# Side-chain replacements in a minibinder against a bacterial DUF2190 family protein

Target sequence: MPFVADNFVTVGGQMKAGNAPQIFAYQTTDSAATVDTSGYFNSVASILKPGDVIFRTTFAAGAPSTAGMHLVMSVSAAGVVDVADTTALTVTNTD

Starting minibinder: SSPEDQFDKLVEKIKANFKKIVKLVKKFMAASGSDDDDEKEFLKALKKVAKAFAEQIMENLAKKLGDGAQEAKDKAMEKLDDAMDAIIKS

Co-folded model of the target and the binder:
């Protein structure tokens, strides 16, 4: 399996200073719209910061269904994570 | 629709998403005081991850399309690699 299932993991992109943006991978069964909802990533707010990039794959019926890239726009003092909208990438042939 | 057409559509979607992310990353890094060398280094790492991610998506499409799709996938990956370089430089 190319992805670590059911995990939110770092993939790279961190700089020496620790203030540079981070890159994460995320596997889920939730839709792109659900993942784009403000507060969706609150449970990992403590490791997120503005500018971080999350590579998402959404699974349906045990197979990748959609994918996308999400940018963390803000993490509030209360731990609310807001991400930038992305265009969903379909992995199914619908033509 | 041909495998080439389907891969071309996928390339355009990935390009659009990548371009949006790069634009916002550049804004955040500039606002945080990152210099051009730091930005180039991060965007290079971002492209590497995005390319691997895109290849997985394209491999899934190639499997669905069956025999003969591999050449279309390879061409699409080459187009995408070139486009990501152009997006980073813009």

All structures, and every gain, loss or lack of change described here, are computed estimates rather than measurements.

## The central sheet and its borders

Design 1 makes two replacements in binder helix 2, F53W and N60S. Phe53 lies against target Phe55, Arg56, Ala67 and Gly68, and Asn60 against target Pro64. The pair is predicted to improve binding and becomes the incumbent. Trp53 extends to target Met69 and Leu89 and hydrogen-bonds to the Arg56 backbone, while Ser60 bonds to the Pro64 backbone. The indole's larger surface and NH group plausibly suit this site, although either replacement could be responsible.

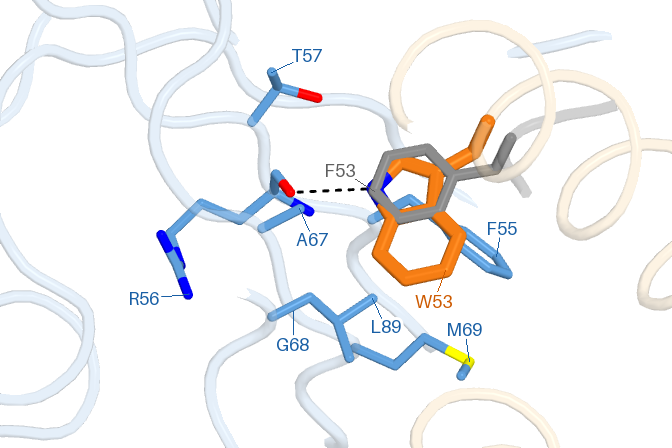
F53W beside target Phe55, Arg56, Met69 and Leu89, with the old side chain gray, the new one orange and target residues blue. Only one of the repeated predictions is pictured each time, with dashes for its possible hydrogen bonds; a bond that most other predictions lack is treated as absent in the text.

Design 2 combines K13I and A50V. Lys13 in helix 1 rests on target Leu89, and Ala50 in helix 2 on target Phe55. It scores far below the incumbent and yields no reliable model of the complex. Valine may crowd a space suited to a methyl group, and both new residues are β-branched, which helices disfavor.

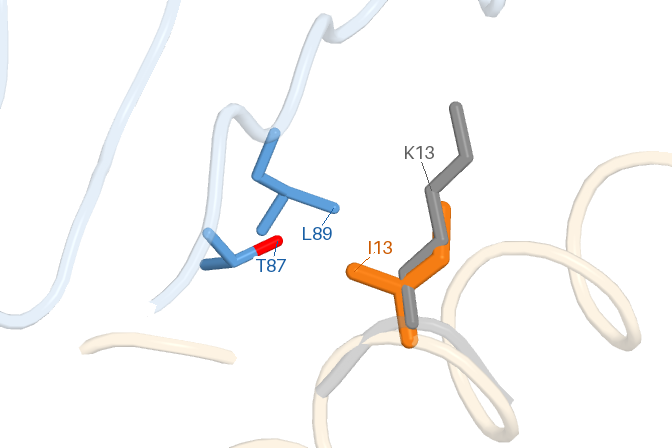
K13I near target Thr87 and Leu89.

Design 3 carries S1H and D38W. Ser1 only grazes target Asp95, whereas Asp38 in helix 2 forms a salt bridge with target Lys16. This design ranks lower. His1 finds no stable partner, and Trp38 lies against target Lys16 and Ala20, where nonpolar contact may be a poor exchange for the charge pair.

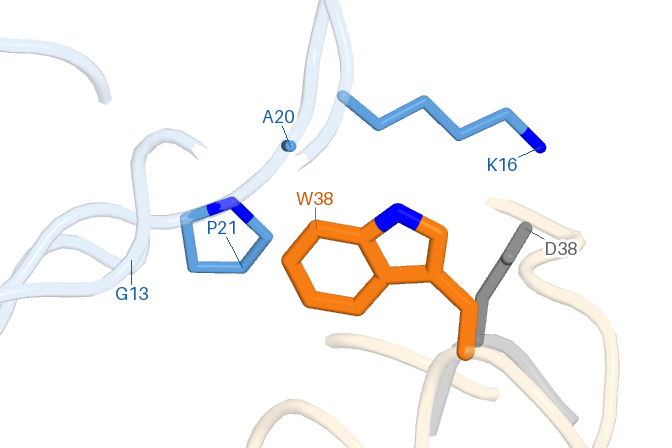
D38W with target Lys16, Ala20 and Pro21.

Design 4 alters helix 2 with F42I, A45I and K64P. Phe42 covers target Pro21, Gln22 and Ile23, Ala45 skims target Gly13 and Ile23, and Lys64 contacts target Val91, bonding to its backbone. The set is predicted to be highly damaging, and its placement on the target is uncertain. Losing the aromatic ring and putting proline into a helix are both plausible causes.

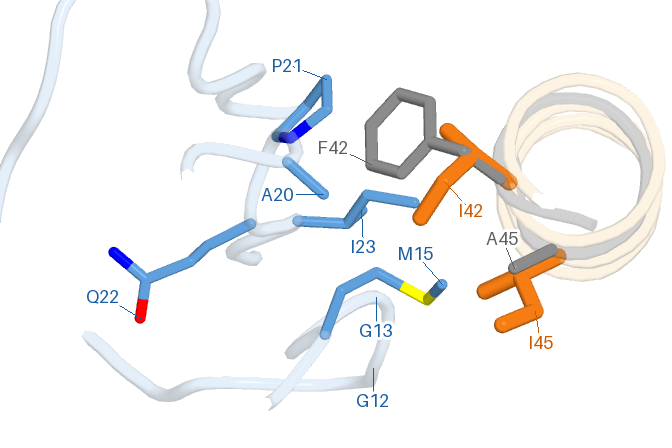
F42I and A45I near target Gly13, Pro21 and Ile23.

Design 5 introduces N17Y and F18H in helix 1, where Asn17 hydrogen-bonds to the backbone of target Thr87 and Phe18 leans on target Met69. It underperforms the incumbent in silico. Tyr17 keeps the bond and reaches Met69, but His18 hardly meets that methionine, perhaps because a smaller, polar ring covers it poorly.

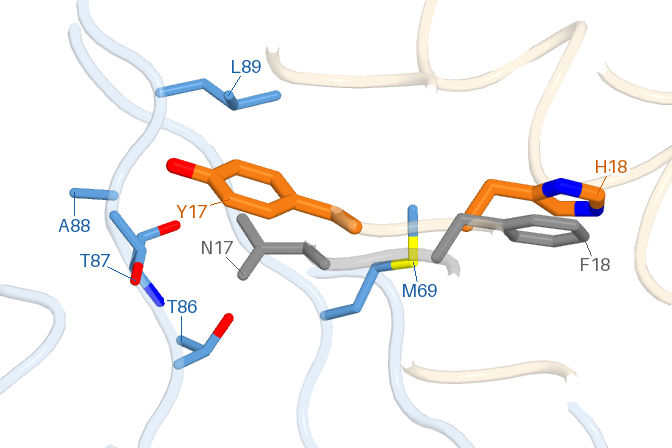
N17Y and F18H with target Met69 and Thr87.

## The target's N-terminal loop and the sheet beside it

Design 6 brings together S34V, A45R and Q56F. Ser34, in the loop between helices 1 and 2, has no persistent partner, Ala45 is marginally in contact with target Gly13 and Ile23, and Gln56 hydrogen-bonds to target Thr57. The design scores far above the incumbent and takes its place.

Val34 now meets target Asn19, and the neighboring binder Gly33 gains a backbone hydrogen bond to it. Arg45 lies along target Met15 and bonds to the backbones of Gly13 and Gln14, while Phe56 settles on target Phe59 and Pro64. Arginine can reach loop carbonyls that alanine cannot, and phenylalanine suits a surface made of rings. All three may contribute, and the gain comes despite the loss of binder Asp38's salt bridge.

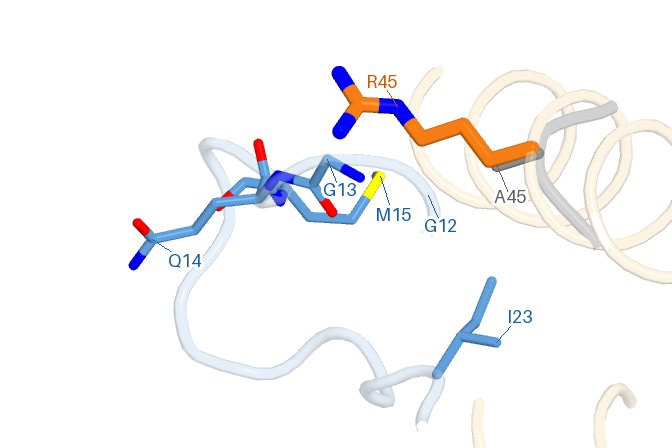
A45R alongside target Gly13, Gln14 and Met15.

Design 7 consists of D8E, F42W and W53G. Asp8 makes no lasting contact, Phe42 sits on target Met15, Pro21 and Ile23, and Trp53 spans the target from Phe55 to Leu89. It ranks far lower, with no dependable binding arrangement. Glycine removes the central indole and tends to destabilize helices, which makes it the likeliest cause, though Trp42 may also be too bulky.

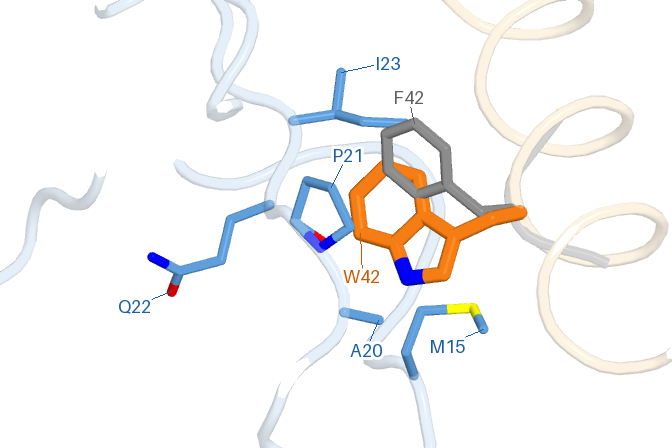
F42W, laid onto the incumbent's pose, near target Met15, Pro21 and Ile23.

Design 8 pairs I21T in helix 1 with Q70E and M84L in helix 3. Ile21 touches target Val53, Met69 and Thr86, while Gln70 and Met84 do not engage the target. The replacements are predicted to be tolerated, with little change, and the incumbent stays. Thr21 still meets Val53 and Met69, probably because it retains a branched shape and a methyl group. The helix 3 positions remain outside the interface.

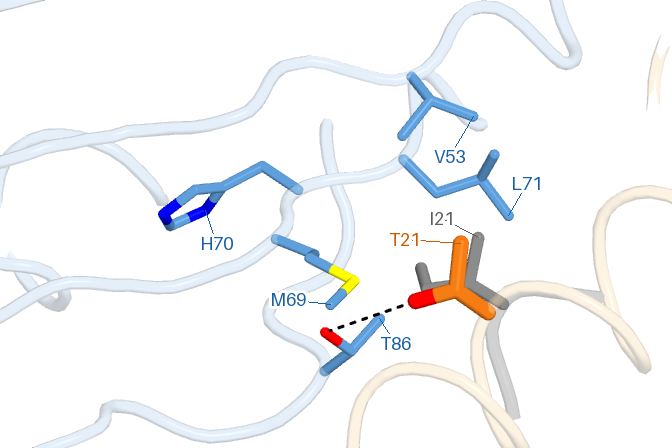
I21T with target Val53, Met69 and Thr86.

Design 9 contains N17L, F28W and V49L. Asn17 touches target Thr86 and bonds to the Thr87 backbone. Phe28, late in helix 1, covers target Pro50, Gly51, Leu71 and Met73, and Val49 in helix 2 meets target Val11, Ile23 and Phe55. Binding is predicted to be severely impaired, and the complex cannot be modelled with confidence. Leu17 has no side-chain hydrogen-bonding group, and the other replacements may overfill occupied sites.

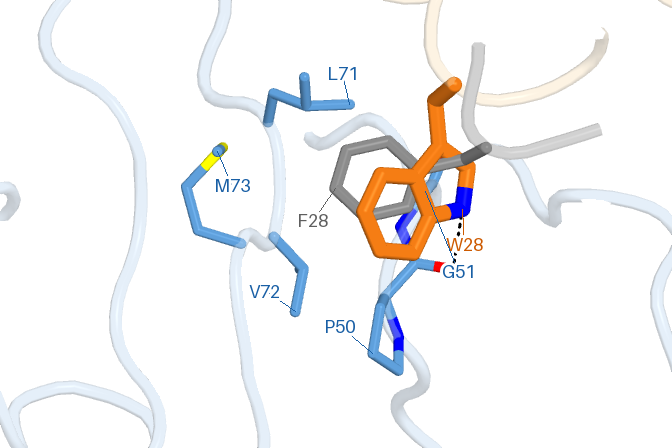
F28W near target Pro50, Gly51, Leu71 and Met73.

Design 10 makes V34I and R45Q. Val34 contacts target Asn19, and Arg45 lies on target Met15 while bonding to the Gly13 and Gln14 backbones. It underperforms by a wide margin in silico. Ile34 still touches Asn19, but binder Gly33 loses its bond there, and Gln45 keeps the bond to Gly13 without the one to Gln14. Arginine's reach and multiple donors probably hold this loop better, though the bulkier isoleucine may share the blame.

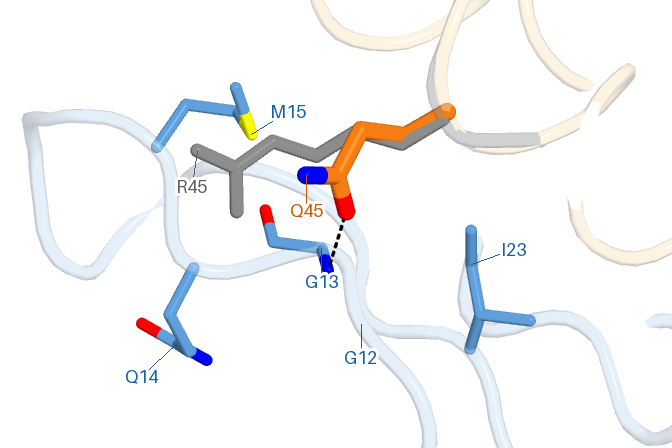
R45Q beside target Gly13, Gln14 and Met15.

## The nonpolar surface under both helices

Design 11 comprises V25L, F28Q and F56L. Val25 touches target Pro21 and Leu71, Phe28 occupies the patch from target Pro50 to Met73, and Phe56 rests on target Phe59 and Pro64. The result scores far below the incumbent. Leu25 additionally reaches target Gly51 and Val53, but Gln28 offers only a bond to the Pro50 backbone, and Leu56 loses Phe59. The coverage given by the aromatic rings appears hard to replace.

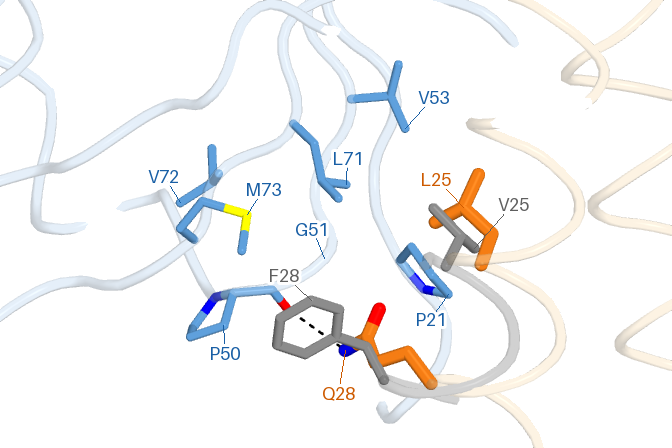
V25L and F28Q among target Pro21, Pro50, Val53 and Leu71.

Design 12 applies L24N, A50P and L61Y. Leu24 contacts target Leu71, Ala50 faces target Phe55, and Leu61 lies on target Val91 and Thr92. These are predicted to be strongly damaging, and no trustworthy complex emerges. Proline probably disrupts the middle of helix 2, while asparagine puts a polar group against a nonpolar surface. The tyrosine's own effect cannot be separated.

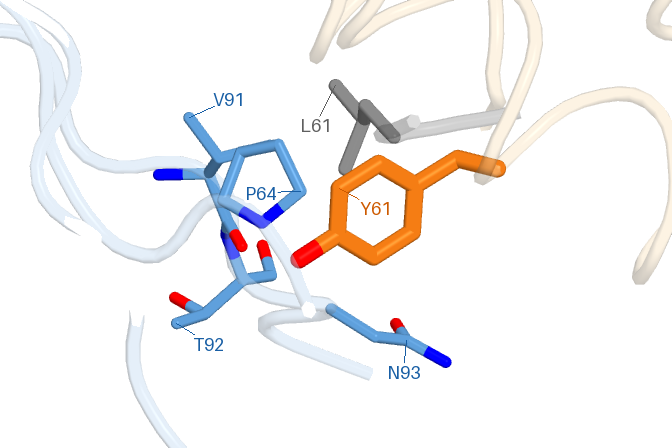
L61Y, superimposed on the incumbent's pose, near target Val91 and Thr92.

Design 13 joins K13L, F28W and L46V. Lys13 touches target Leu89, Phe28 fills the patch that includes target Leu71 and Met73, and Leu46 in helix 2 bridges target Ile23, Val53 and Phe55. It ranks much lower. Leu13 scarcely reaches Leu89, Trp28 trades Leu71 and Met73 for target Pro21, and Val46 retains only Ile23. All three remain or become hydrophobic, which suggests that shape matters as much as nonpolar character.

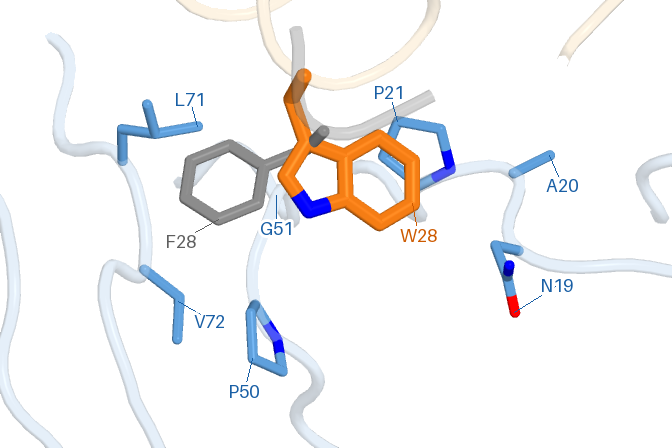
F28W with target Pro21, Pro50, Gly51 and Leu71.

## The flanking loops and the target's C-terminal stretch

Design 14 has M29A and E41R. Met29, near the end of helix 1, rests on target Pro21, and Glu41 in helix 2 on target Met15. A large impairment of binding is predicted. Ala29 no longer reaches the target, and Arg41 brings a positive charge close to target Lys16. Lost packing and repulsion may both contribute.

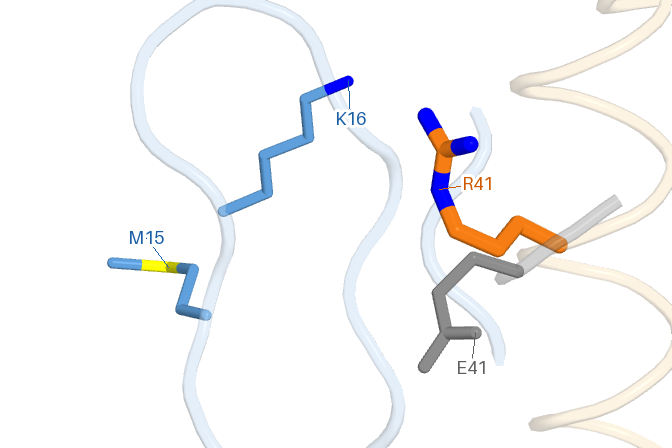
E41R near target Met15 and Lys16.

Design 15 carries Q6E, K20Q and F56W. In helix 1, Gln6 hydrogen-bonds to target Asn93 and Thr94, and Lys20 to the backbone of target Asp85, while Phe56 in helix 2 covers target Phe59 and Pro64. This design falls far below the incumbent in the predicted ranking. Glu6 bonds only to Thr94, and Gln20 loses contact. Trp56 keeps its partners and adds target Thr57, so the polar replacements are the more evident suspects. Both make the binder more negative near the target's acidic Asp85 and Asp95.

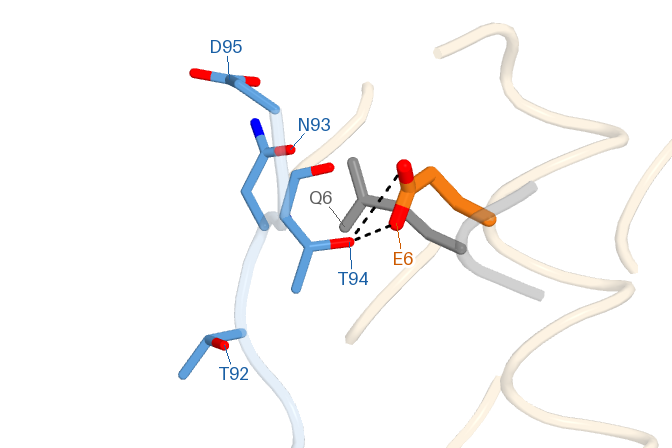
Q6E beside target Asn93, Thr94 and Asp95.

Design 16 introduces N17Q and I57L. Asn17 touches target Thr86 and bonds to the Thr87 backbone, and Ile57 in helix 2 meets target Ala67 and Val91. It scores about level with the incumbent, which is retained. Gln17 keeps the Thr87 bond and also reaches target Met69 and its backbone, while Leu57 has the same partners as isoleucine. Each seems to preserve the chemistry its site needs.

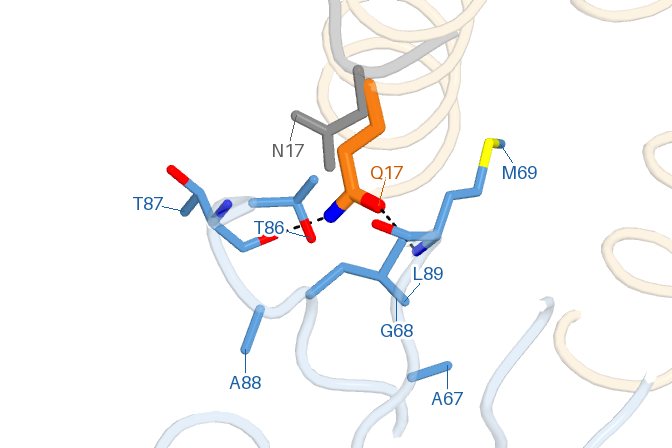
N17Q with target Met69, Thr86 and Thr87.

Design 17 combines N17Q with K13Q, altering the helix 1 residues that contact target Thr86, Thr87 and Leu89. The pair is predicted to be neutral and is not adopted. Gln13 still lies on Leu89, so a positive charge appears unnecessary there. Gln17 bonds to the backbones of target Met69, Thr86 and Thr87 with no net benefit, although binder Ser1 and Gln6 also lose contacts with target Thr94.

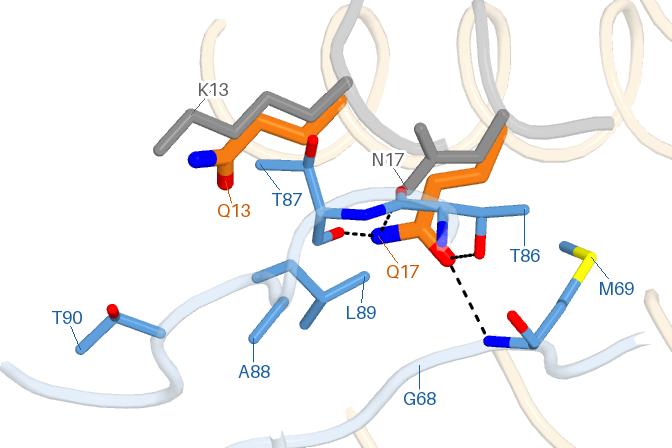
N17Q and K13Q near target Met69, Thr87 and Leu89.

Design 18 places leucines in helix 2 through F42L, I57L and K64L. Phe42 covers target Met15, Pro21 and Ile23, Ile57 touches target Ala67 and Val91, and Lys64 bonds to the backbones of target Pro64 and Val91. It heavily underperforms in silico. Leu42 and Leu57 keep their partners, whereas Leu64 loses the bonds and only touches target Thr92. Since I57L was tolerated in design 16, the cost probably lies in the missing lysine amine or the smaller side chain at position 42.

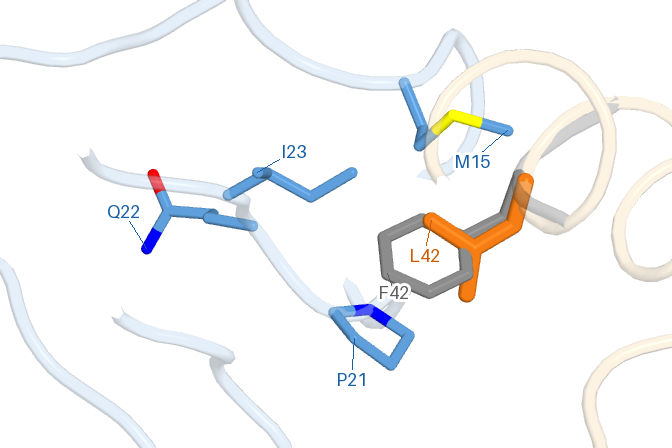
F42L against target Met15, Pro21 and Ile23.

Design 19 makes I21V and D38P. Ile21 contacts target Val53, Met69 and Thr86, and Asp38, early in helix 2, touches target Ala17. The design ranks far lower. Val21 keeps the same partners as the tolerated threonine of design 8, which points toward the proline. Pro38 leaves the target, and binder Gly33, Glu41 and Arg45 lose contacts with target Asn19, Met15 and Gly13, respectively, suggesting a shift in this end of the binder.

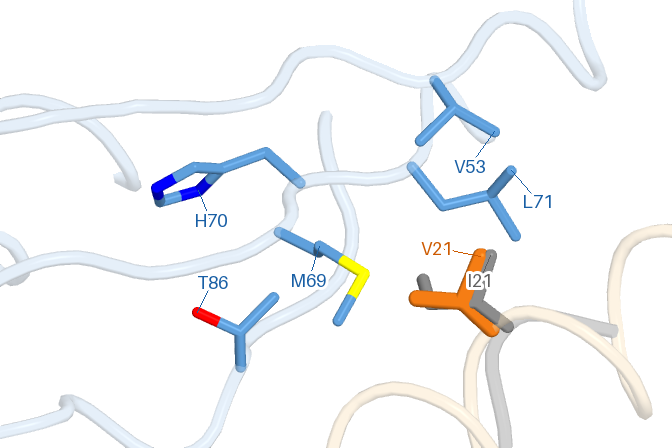
I21V with target Val53, Met69 and Thr86.

## What the target asks of a binder

The best design is design 6, which carries S34V, A45R, F53W, Q56F and N60S. It ranks far above the starting minibinder, and its interface is predicted with confidence.

Its sequence: SSPEDQFDKLVEKIKANFKKIVKLVKKFMAASGVDDDDEKEFLKRLKKVAKAWAEFIMESLAKKLGDGAQEAKDKAMEKLDDAMDAIIKS

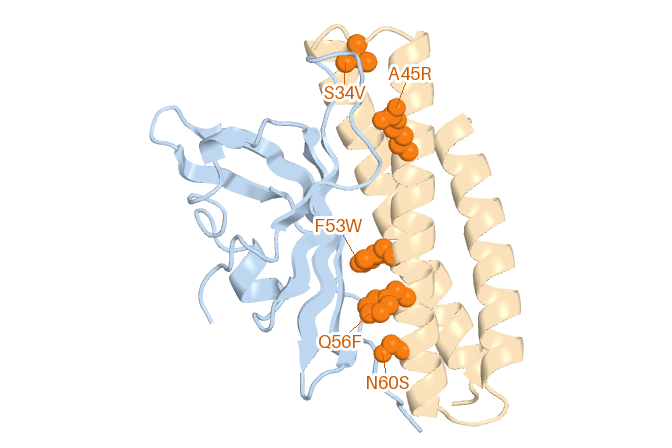
The whole final complex, with the target pale blue, the binder pale orange and side chains that differ from the start as orange spheres.

The predictions favor two helices laying closely fitted nonpolar side chains across the target's sheet, although the replacements came in groups and individual roles are inferred. Binder Trp53 covers the center around target Phe55 and Met69, supported by Phe18, Leu46, Val49 and a small Ala50. Phenylalanines suit the surrounding patches: binder position 28 on target Leu71 and Met73, position 42 on Pro21 and Ile23, and position 56 on Phe59 and Pro64.

At the edges, the predictions favor hydrogen-bond donors that reach the target's backbone, namely binder Gln6, Lys20, Arg45, Lys64 and an amide at position 17. Binder Val34 and the adjacent backbone hold target Asn19. There is room for glutamine at binder position 13, threonine at 21, leucine at 57 and conservative changes in helix 3.

The predictions disfavor proline or glycine in helix 2, resizing the fitted nonpolar residues, and exchanging the edge donors for leucine. They also argue against positive charge beside target Lys16 and a more negative surface near target Asp85 and Asp95.